# Substitutions in a minibinder against a PadR-family regulator

The binder covered a tyrosine-rich helical surface and the neighbouring basic strand and loop of its target, a transcription regulator PadR N-terminal domain-containing protein from Bacillota. All structures and changes in binding were computed, and none was checked by measurement.

Target sequence: MNIQFKKGVLDLCVLALTAREDRYGYELAVAISSKFEVAVGSVYPLLNRLTLEGYFSTYLRESREGPPRKYYKLTALGQNHLEELILEWRSFTVSVDQLIKEGVEG

Starting binder, 92 residues: QSPYSDEIVKNFMYDMLGEVADEEGDSQPDFNDPAKNKKQTKLVLKKLKKAAKSKADRKVIKKYKKLAKKNGGKLTKKEMLKFFRELLDAMQ

Predicted structure:
Amino acid sequence: MNIQFKKGVLDLCVLALTAREDRYGYELAVAISSKFEVAVGSVYPLLNRLTLEGYFSTYLRESREGPPRKYYKLTALGQNHLEELILEWRSFTVSVDQLIKEGVEG
Amino acid sequence: QSPYSDEIVKNFMYDMLGEVADEEGDSQPDFNDPAKNKKQTKLVLKKLKKAAKSKADRKVIKKYKKLAKKNGGKLTKKEMLKFFRELLDAMQ
């Protein structure tokens, strides 16, 4: 199984996926599992942690139309954290690319 | 001890029950209606069997499929929560 190169990359991904649309847990878990070797169930503790840290608020889908699912909504704190993580990711990838170029192209 | 809280197990369960209800165009899950319980139990076990990636996952699914058969094709809410806890634990 492939472990992500950078700690916290899954935090970045789930925060980003909620930036324009509230989503429920399985939807997020499937999106992550489609790109990474991560068990669907393992995303739920990550979502719980991010909620406890204040980056998500949650609500149950209104009973009008569908099943009782817990939706995750990005908070203002969560949006600020997402922006910070995007900048850190961009800086990280630039640094890695520079070192790869230095080593390979010499 | 399971690393999954009761809330996580409940959330996973209702997400999955919602998935099968959406696929069938059905109303919300209902453990108190015997016909709806039988249908949701059958569909969720079938869906998870198709998605199972390991022998451990399949073993848990087979166990609860047998239990449902003994219970007229149904699982109580308590039994379904226990199923999802065991399934999550097997996925690790």
């Amino acid at each position: 199984m492939n472990i992500q190169f950078k700690k916290g990359v899954l935090d970045l991904c789930v925060l980003a996926l909620t930036a324009r649309e509230d989503r429920y847990g399985y939807e997020l878990a499937v999106a992550i599992s489609s790109k990474f070797e991560v068990a669907v169930g393992s995303v739920y503790p990550l979502l719980n942690r991010l909620t406890l840290e204040g980056y998500f608020s949650t609500y149950l889908r209104e009973s009008r139309e569908g099943p009782p699912r817990k939706y995750y909504k990005l908070t203002a704190l969560g949006q600020n954290h997402l922006e910070e993580l995007i900048l850190e990711w961009r800086s990280f990838t630039v640094s890695v690319d520079q070192l790869i170029k230095e080593g390979v192209e010499g | 001890q399971s690393p999954y809280s009761d809330e996580i197990v409940k959330n996973f369960m209702y997400d999955m029950l919602g998935e099968v209800a959406d696929e069938e165009g059905d109303s919300q899950p209902d453990f108190n209606d015997p016909a709806k319980n039988k249908k949701q139990t059958k569909l969720v076990l079938k869906k998870l069997k198709k998605a199972a990636k390991s022998k451990a996952d399949r073993k848990v699914i087979k166990k609860y499929k047998k239990l449902a058969k003994k219970n007229g094709g149904k699982l109580t809410k308590k039994e379904m929560l226990k199923f999802f806890r065991e399934l999550l634990d097997a996925m690790q």

The binder's first helix lay across target Tyr24, Tyr26, Tyr44 and Pro45, with acidic side chains reaching target Arg69 and Lys70. The following binder loop rested against target Gly66 and Pro67. Each step altered the running best, initially this starting binder.

## Step 1: p.Asp15Glu

With p.Asp15Glu, predicted affinity was far lower than for the running best. In the binder's first helix, Asp15 had hydrogen-bonded to target Tyr44 and the backbone of target Tyr26. The variant could not be placed reliably. Glutamate keeps the charge but adds a methylene, so reach probably mattered.

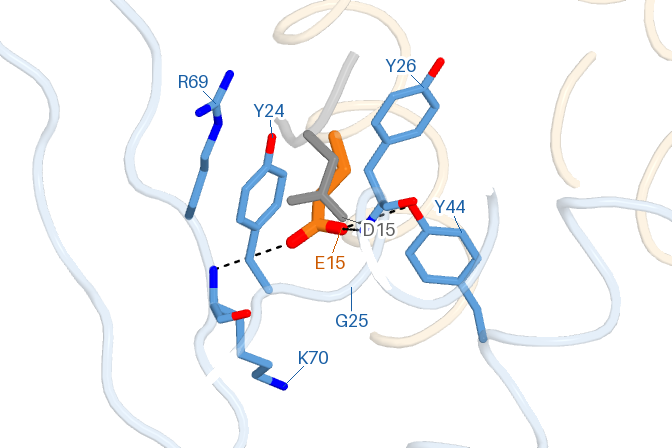
Close-up of p.Asp15Glu, with the old side chain gray, the new one orange and target residues, including Tyr26 and Tyr44, blue. Each close-up shows one of several predicted models, with close polar atoms joined by dashes; some don't hold up in repeat predictions, and the text doesn't count them.

## Step 2: p.Ile8Tyr, p.Phe12Trp, p.Asp15Leu and p.Gln28Asn

For the variant combining p.Ile8Tyr, p.Phe12Trp, p.Asp15Leu and p.Gln28Asn, computed affinity fell steeply. Binder Ile8, Phe12 and Asp15 had surrounded target Tyr44, while Gln28 met the target loop. No dependable complex emerged. Crowding by larger rings and the loss of aspartate's hydrogen bonds were both plausible causes, but neither was isolated.

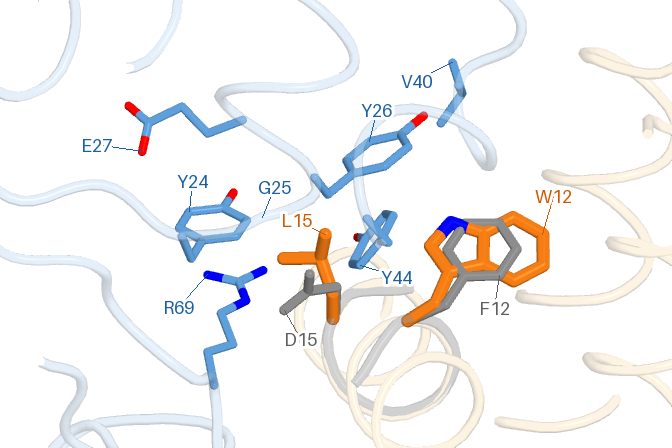
The p.Asp15Leu and p.Phe12Trp substitutions, laid onto the earlier pose beside target Tyr26, Val40 and Tyr44.

## Step 3: p.Asp15Phe

For p.Asp15Phe, the modelled strength of binding shrank greatly, and the binder's placement became uncertain. A phenyl ring is bulky and cannot replace aspartate's hydrogen bonds to target Tyr26 and Tyr44, which suggested that this site needed a polar group despite its aromatic surroundings.

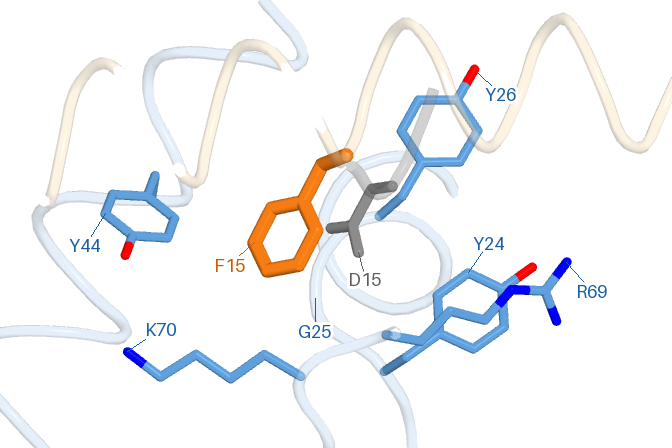
The p.Asp15Phe substitution among target Tyr24, Tyr26 and Tyr44.

## Step 4: p.Asn11Leu

The binder with p.Asn11Leu was a weaker predicted hit than the running best. Leucine lay against target Tyr44 and Lys70, as asparagine had. Binder Lys53 gained a hydrogen bond to target Ser33, but Ile8 lost contact with target Tyr44, and Asp15 with target Tyr24. A hydrocarbon may have been a poor neighbour for the charge on target Lys70.

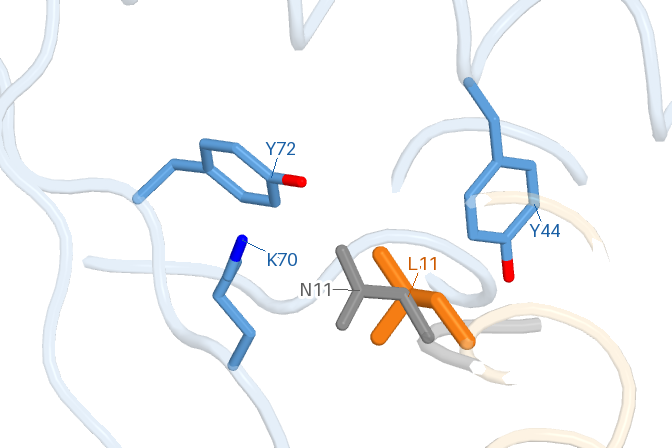
The p.Asn11Leu substitution beside target Tyr44, Lys70 and Tyr72.

## Step 5: p.Asn11Asp

With p.Asn11Asp, predicted affinity was higher, and the variant became the running best. Aspartate preserved this first-helix position's contacts with target Tyr44 and Lys70 and added a salt bridge to the lysine. Because the two side chains are nearly identical in shape, the charge was the likely source of the gain.

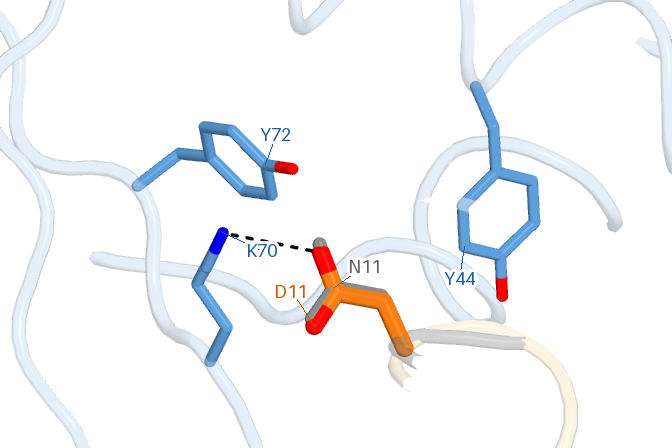
The p.Asn11Asp substitution beside target Tyr44, Lys70 and Tyr72.

## Step 6: p.Asp11Lys

For p.Asp11Lys, computed affinity fell far below that of the running best. No trustworthy arrangement of the two chains was found. The substitution replaced the salt-bridge partner of target Lys70 with another positive charge, presumably turning attraction into repulsion.

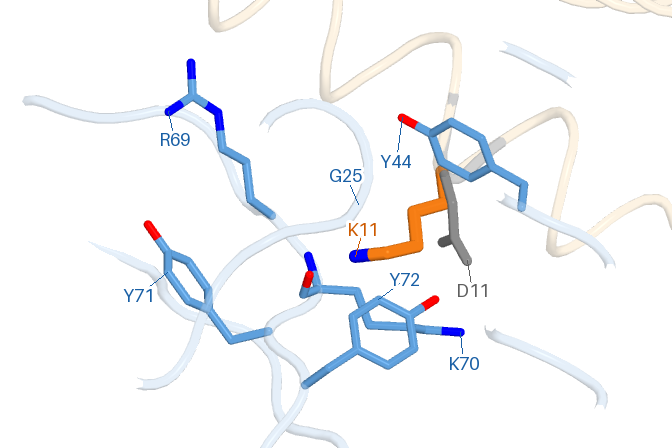
The p.Asp11Lys variant laid onto the earlier pose, near target Tyr44, Arg69 and Lys70.

## Step 7: p.Gln28Pro

For p.Gln28Pro, modelled binding persisted at about the same strength, and the substitution was not kept. Binder Gln28 had rested on target Pro67 and Pro68, whereas proline only grazed target Gly66 and Pro67. Binder Tyr14 also left target Pro68. These loop contacts appeared to contribute little.

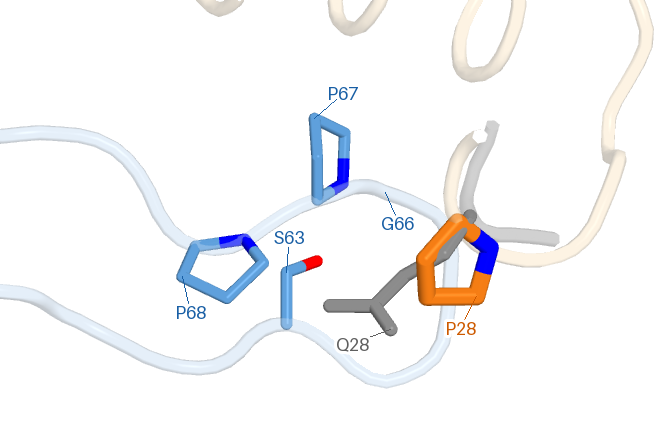
The p.Gln28Pro substitution near target Gly66, Pro67 and Pro68.

## Step 8: p.Leu88Asp

The binder with p.Leu88Asp was predicted to be a weaker hit. In its fourth helix, Leu88 had covered target Gly41, while aspartate scarcely reached that glycine or target Pro45. The binder shifted, bringing its Phe12 and Met91 onto target Gly41 but taking its Tyr4 off target Pro45. This nonpolar patch probably offered a carboxylate little compensation for shedding water.

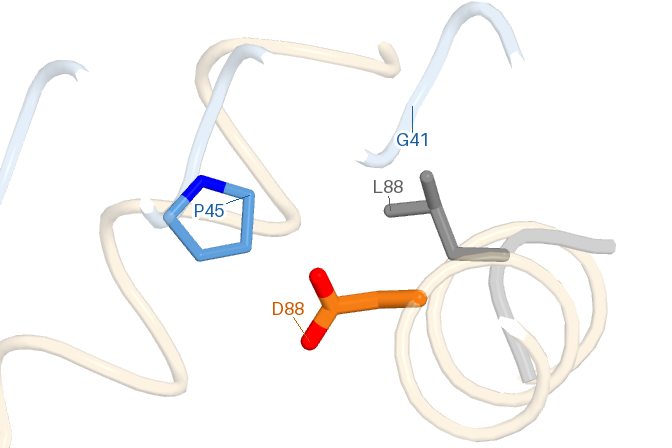
The p.Leu88Asp substitution opposite target Gly41 and Pro45.

## Step 9: p.Asp15Gly

With p.Asp15Gly, expected affinity was lower. Glycine gave up aspartate's hydrogen bonds and only brushed target Tyr26. As the binder shifted, its Asp11 took over the bond to that tyrosine's backbone, and its Glu7 lost the salt bridge to target Lys70. This partial rescue may explain why glycine cost less than larger replacements had.

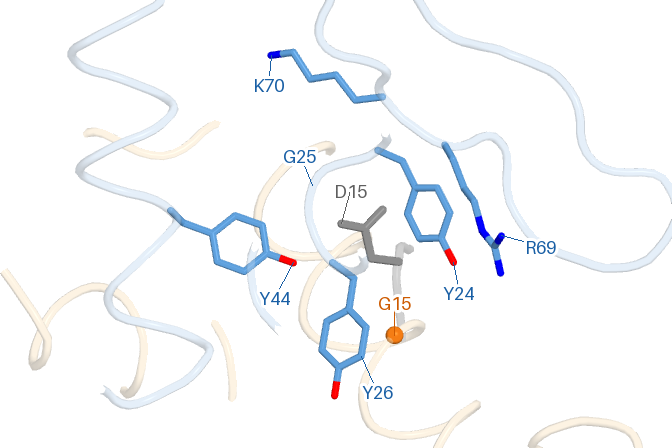
The p.Asp15Gly substitution near target Gly25, Tyr26 and Tyr44.

## Step 10: p.Lys47Met

For p.Lys47Met, computed affinity stayed roughly level, leaving the running best unchanged. Lys47, in the binder's second helix, had made only glancing contact with target Tyr26, and methionine found no lasting partner. There was apparently little to lose.

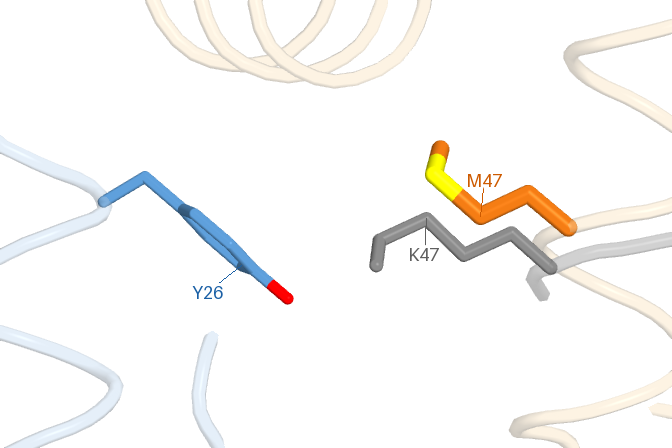
The p.Lys47Met substitution with target Tyr26.

## Step 11: p.Asp22Glu, p.Asp26Leu, p.Gln28Asp and p.Leu88Met

With p.Asp22Glu, p.Asp26Leu, p.Gln28Asp and p.Leu88Met together, the modelled strength of binding grew, and all four were carried forward. Binder Glu22 kept the salt bridge to target Arg69, and Leu26 remained marginal. Binder position 28 moved from target Pro67 and Pro68 to Gly66, and position 88 from target Gly41 to Pro45.

In the shifted pose, binder Phe12 reached target Val40 and Gly41, and binder Lys47 settled against target Tyr26. Better nonpolar packing may have helped, but no single substitution could be credited.

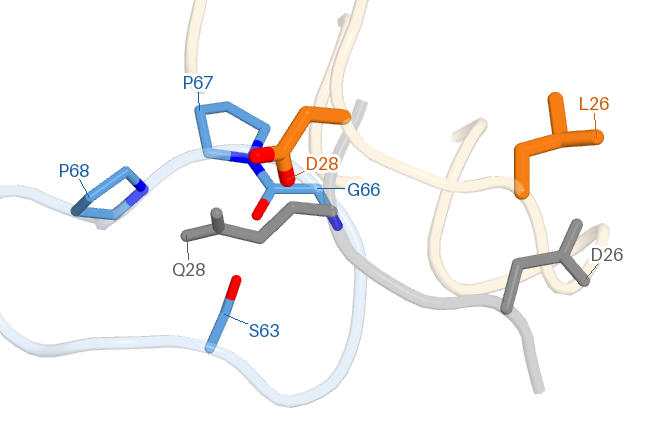
The p.Gln28Asp and p.Asp26Leu substitutions near target Ser63, Gly66, Pro67 and Pro68.

## Step 12: p.Glu7Asp, p.Asp15Glu, p.Ala21Leu and p.Gly25Asn

The binder with p.Glu7Asp, p.Asp15Glu, p.Ala21Leu and p.Gly25Asn was a far weaker predicted hit. Its shorter Asp7 lost the salt bridge to target Lys70, and its Leu21 and Asn25 lost faint contacts with the target loop. Binder Glu15 still hydrogen-bonded to target Tyr26 and Tyr44, but the binder's Gly18 backbone let go of target Arg69. Given step 1, the longer acid at position 15 was a suspect, though its share was not isolated.

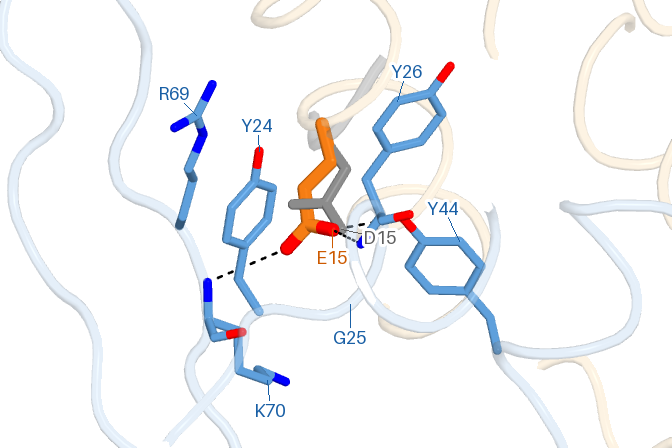
The p.Asp15Glu substitution among target Tyr26, Tyr44, Arg69 and Lys70.

## Step 13: p.Phe12Gln

With p.Phe12Gln, predicted affinity was far lower. The binder's phenyl ring had nestled against target Val40, Gly41 and Tyr44. The variant adopted a different pose, with glutamine just skimming target Pro67 and Pro68. A flexible amide apparently could not replace this hydrophobic anchor.

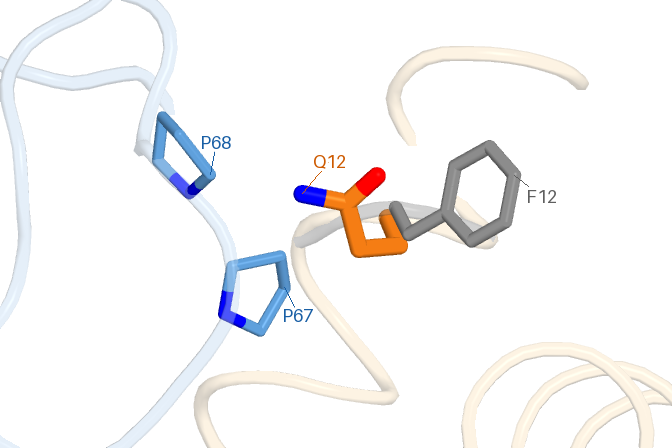
The p.Phe12Gln substitution near target Pro67 and Pro68, with the old binder laid onto the new pose.

## Step 14: p.Ala21Ser

For p.Ala21Ser, computed affinity stayed about level, and alanine was retained. Late in the binder's first helix, alanine had brushed target Glu65 and Gly66, and serine was similarly loose against target Gly66 and Pro67. Either small residue seemed acceptable at this rim.

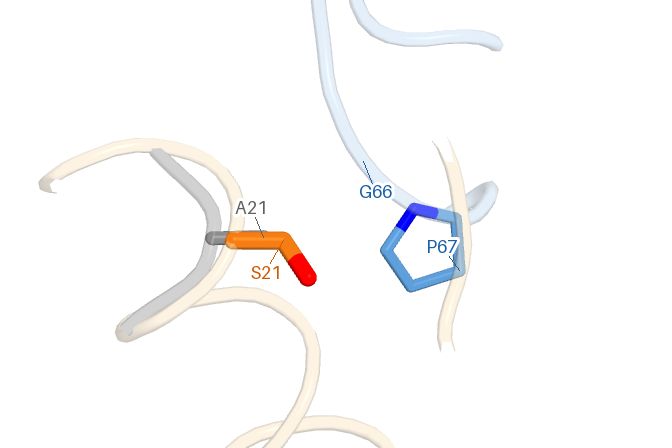
The p.Ala21Ser substitution near target Gly66 and Pro67.

## Step 15: p.Pro29Lys

For p.Pro29Lys, the expected strength of binding persisted, and the running best stood. Pro29 in the binder's loop had leaned on target Pro67, while lysine made no consistent contact. As in step 7, packing against this target loop looked dispensable.

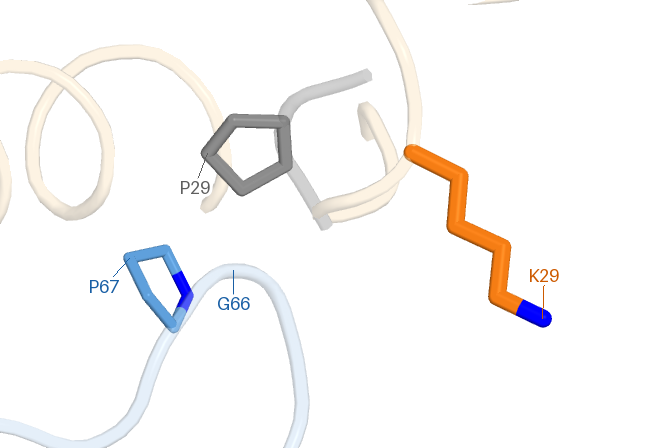
The p.Pro29Lys substitution near target Gly66 and Pro67.

## Step 16: p.Ile8Ser

The binder with p.Ile8Ser was modelled as a weaker hit. From the first helix, isoleucine had spanned target Tyr44, Pro45 and Asn48, and serine no longer reached Asn48. Binder Met91 gained contact with target Ser42, but binder Lys53 lost its hydrogen bond to target Ser33. The small, polar serine probably buried less of the target helix.

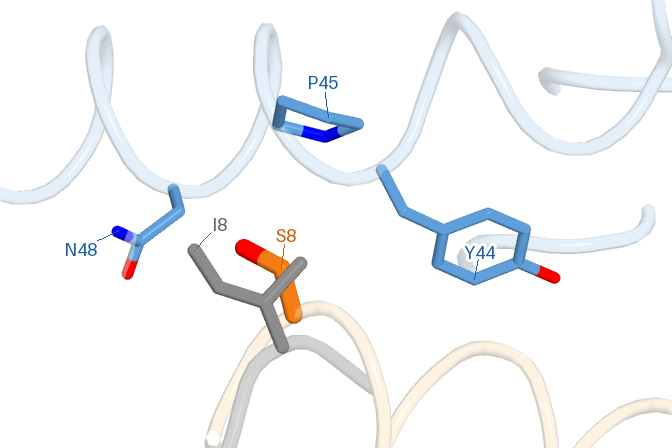
The p.Ile8Ser substitution against target Tyr44, Pro45 and Asn48.

## Step 17: p.Glu7Ile

With p.Glu7Ile, predicted affinity was similar, and glutamate stayed. The salt bridge from binder Glu7 to target Lys70 gave way to a slight touch. That bridge may have been expendable because binder Asp11 already paired with the same lysine.

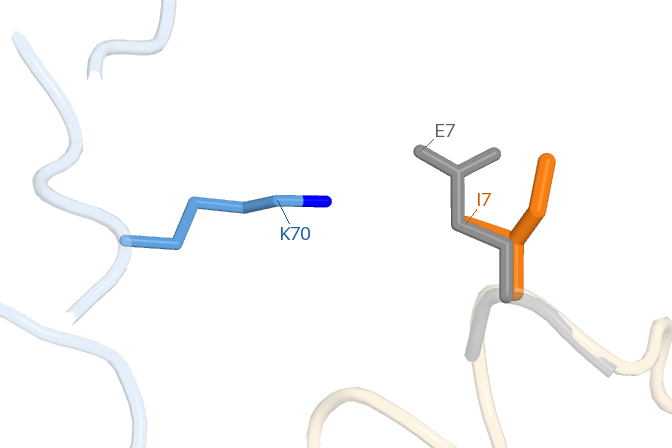
The p.Glu7Ile substitution beside target Lys70.

## Step 18: p.Asp11Tyr, p.Asp15Phe, p.Glu22Asp and p.Ser27His

For the combination of p.Asp11Tyr, p.Asp15Phe, p.Glu22Asp and p.Ser27His, computed affinity fell sharply, with no credible binding geometry. Rings replaced the binder acids that had engaged target Lys70, Tyr26 and Tyr44. The acid facing target Arg69 was shortened, while binder Ser27 had been peripheral. Step 3 suggested that p.Asp15Phe could suffice for such a loss, but the contributions were not separable.

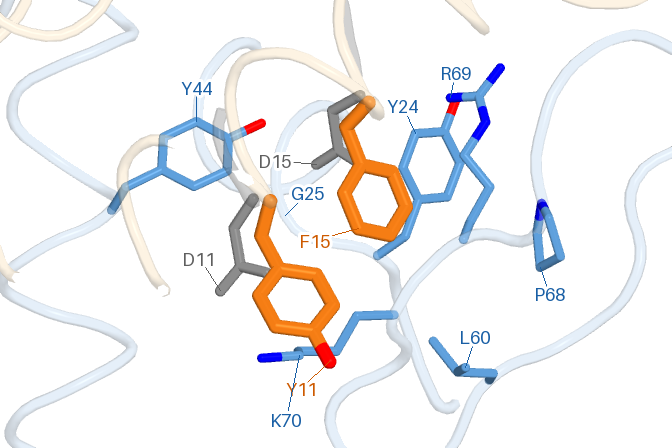
The p.Asp15Phe and p.Asp11Tyr substitutions, laid onto the earlier pose near target Tyr24, Tyr44 and Lys70.

## Step 19: p.Met16Trp

For p.Met16Trp, the modelled strength of binding grew, and the substitution was kept. Binder Met16 had contacted target Tyr26. Tryptophan held that contact, reached target Val40 and hydrogen-bonded to target Tyr44. Binder Asp15 also engaged target Gly25, and binder Ala51 met target Val40, although binder Pro29 and Lys47 lost their packing. The indole's broad face and NH donor probably suited this partly polar, aromatic site.

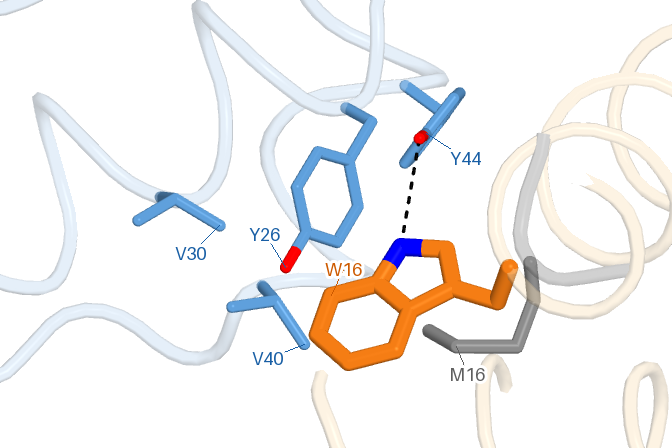
The p.Met16Trp substitution among target Tyr26, Val30, Val40 and Tyr44.

## The overall best design

The step 19 variant ranked highest, with predicted binding far better than the starting binder's. It carried p.Asn11Asp, p.Met16Trp, p.Asp22Glu, p.Asp26Leu, p.Gln28Asp and p.Leu88Met.

Final sequence: QSPYSDEIVKDFMYDWLGEVAEEEGLSDPDFNDPAKNKKQTKLVLKKLKKAAKSKADRKVIKKYKKLAKKNGGKLTKKEMLKFFRELMDAMQ

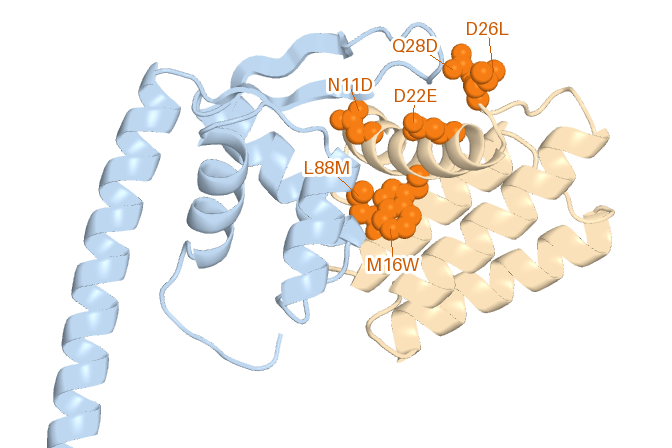
The whole final complex, with the target pale blue, the binder pale orange and side chains that differ from the start as orange spheres.

## What this target wanted from a binder

The predictions favored a first helix that combined well-placed acids with hydrophobic anchors. Binder position 15 called for aspartate, bonded to target Tyr44 and the backbone of target Gly25 and Tyr26, and every variant that replaced it fared worse. Position 11 did best as aspartate beside target Lys70. Binder Glu19 and Glu22 paired with target Arg69, though neither position was varied alone.

Around these acids, the predictions favored binder Ile8 on target Tyr44, Pro45 and Asn48, Phe12 on target Val40, Gly41 and Tyr44, and Trp16 on target Tyr26 and Val40. They also preferred a nonpolar side chain at binder position 88, near target Gly41 and Pro45.

They disfavored lysine or leucine at binder position 11, the polar replacements tried at 8 and 12, and aspartate at 88. Single substitutions at binder positions 7, 21, 28, 29 and 47 changed predicted binding little, suggesting more freedom around the rim of the interface.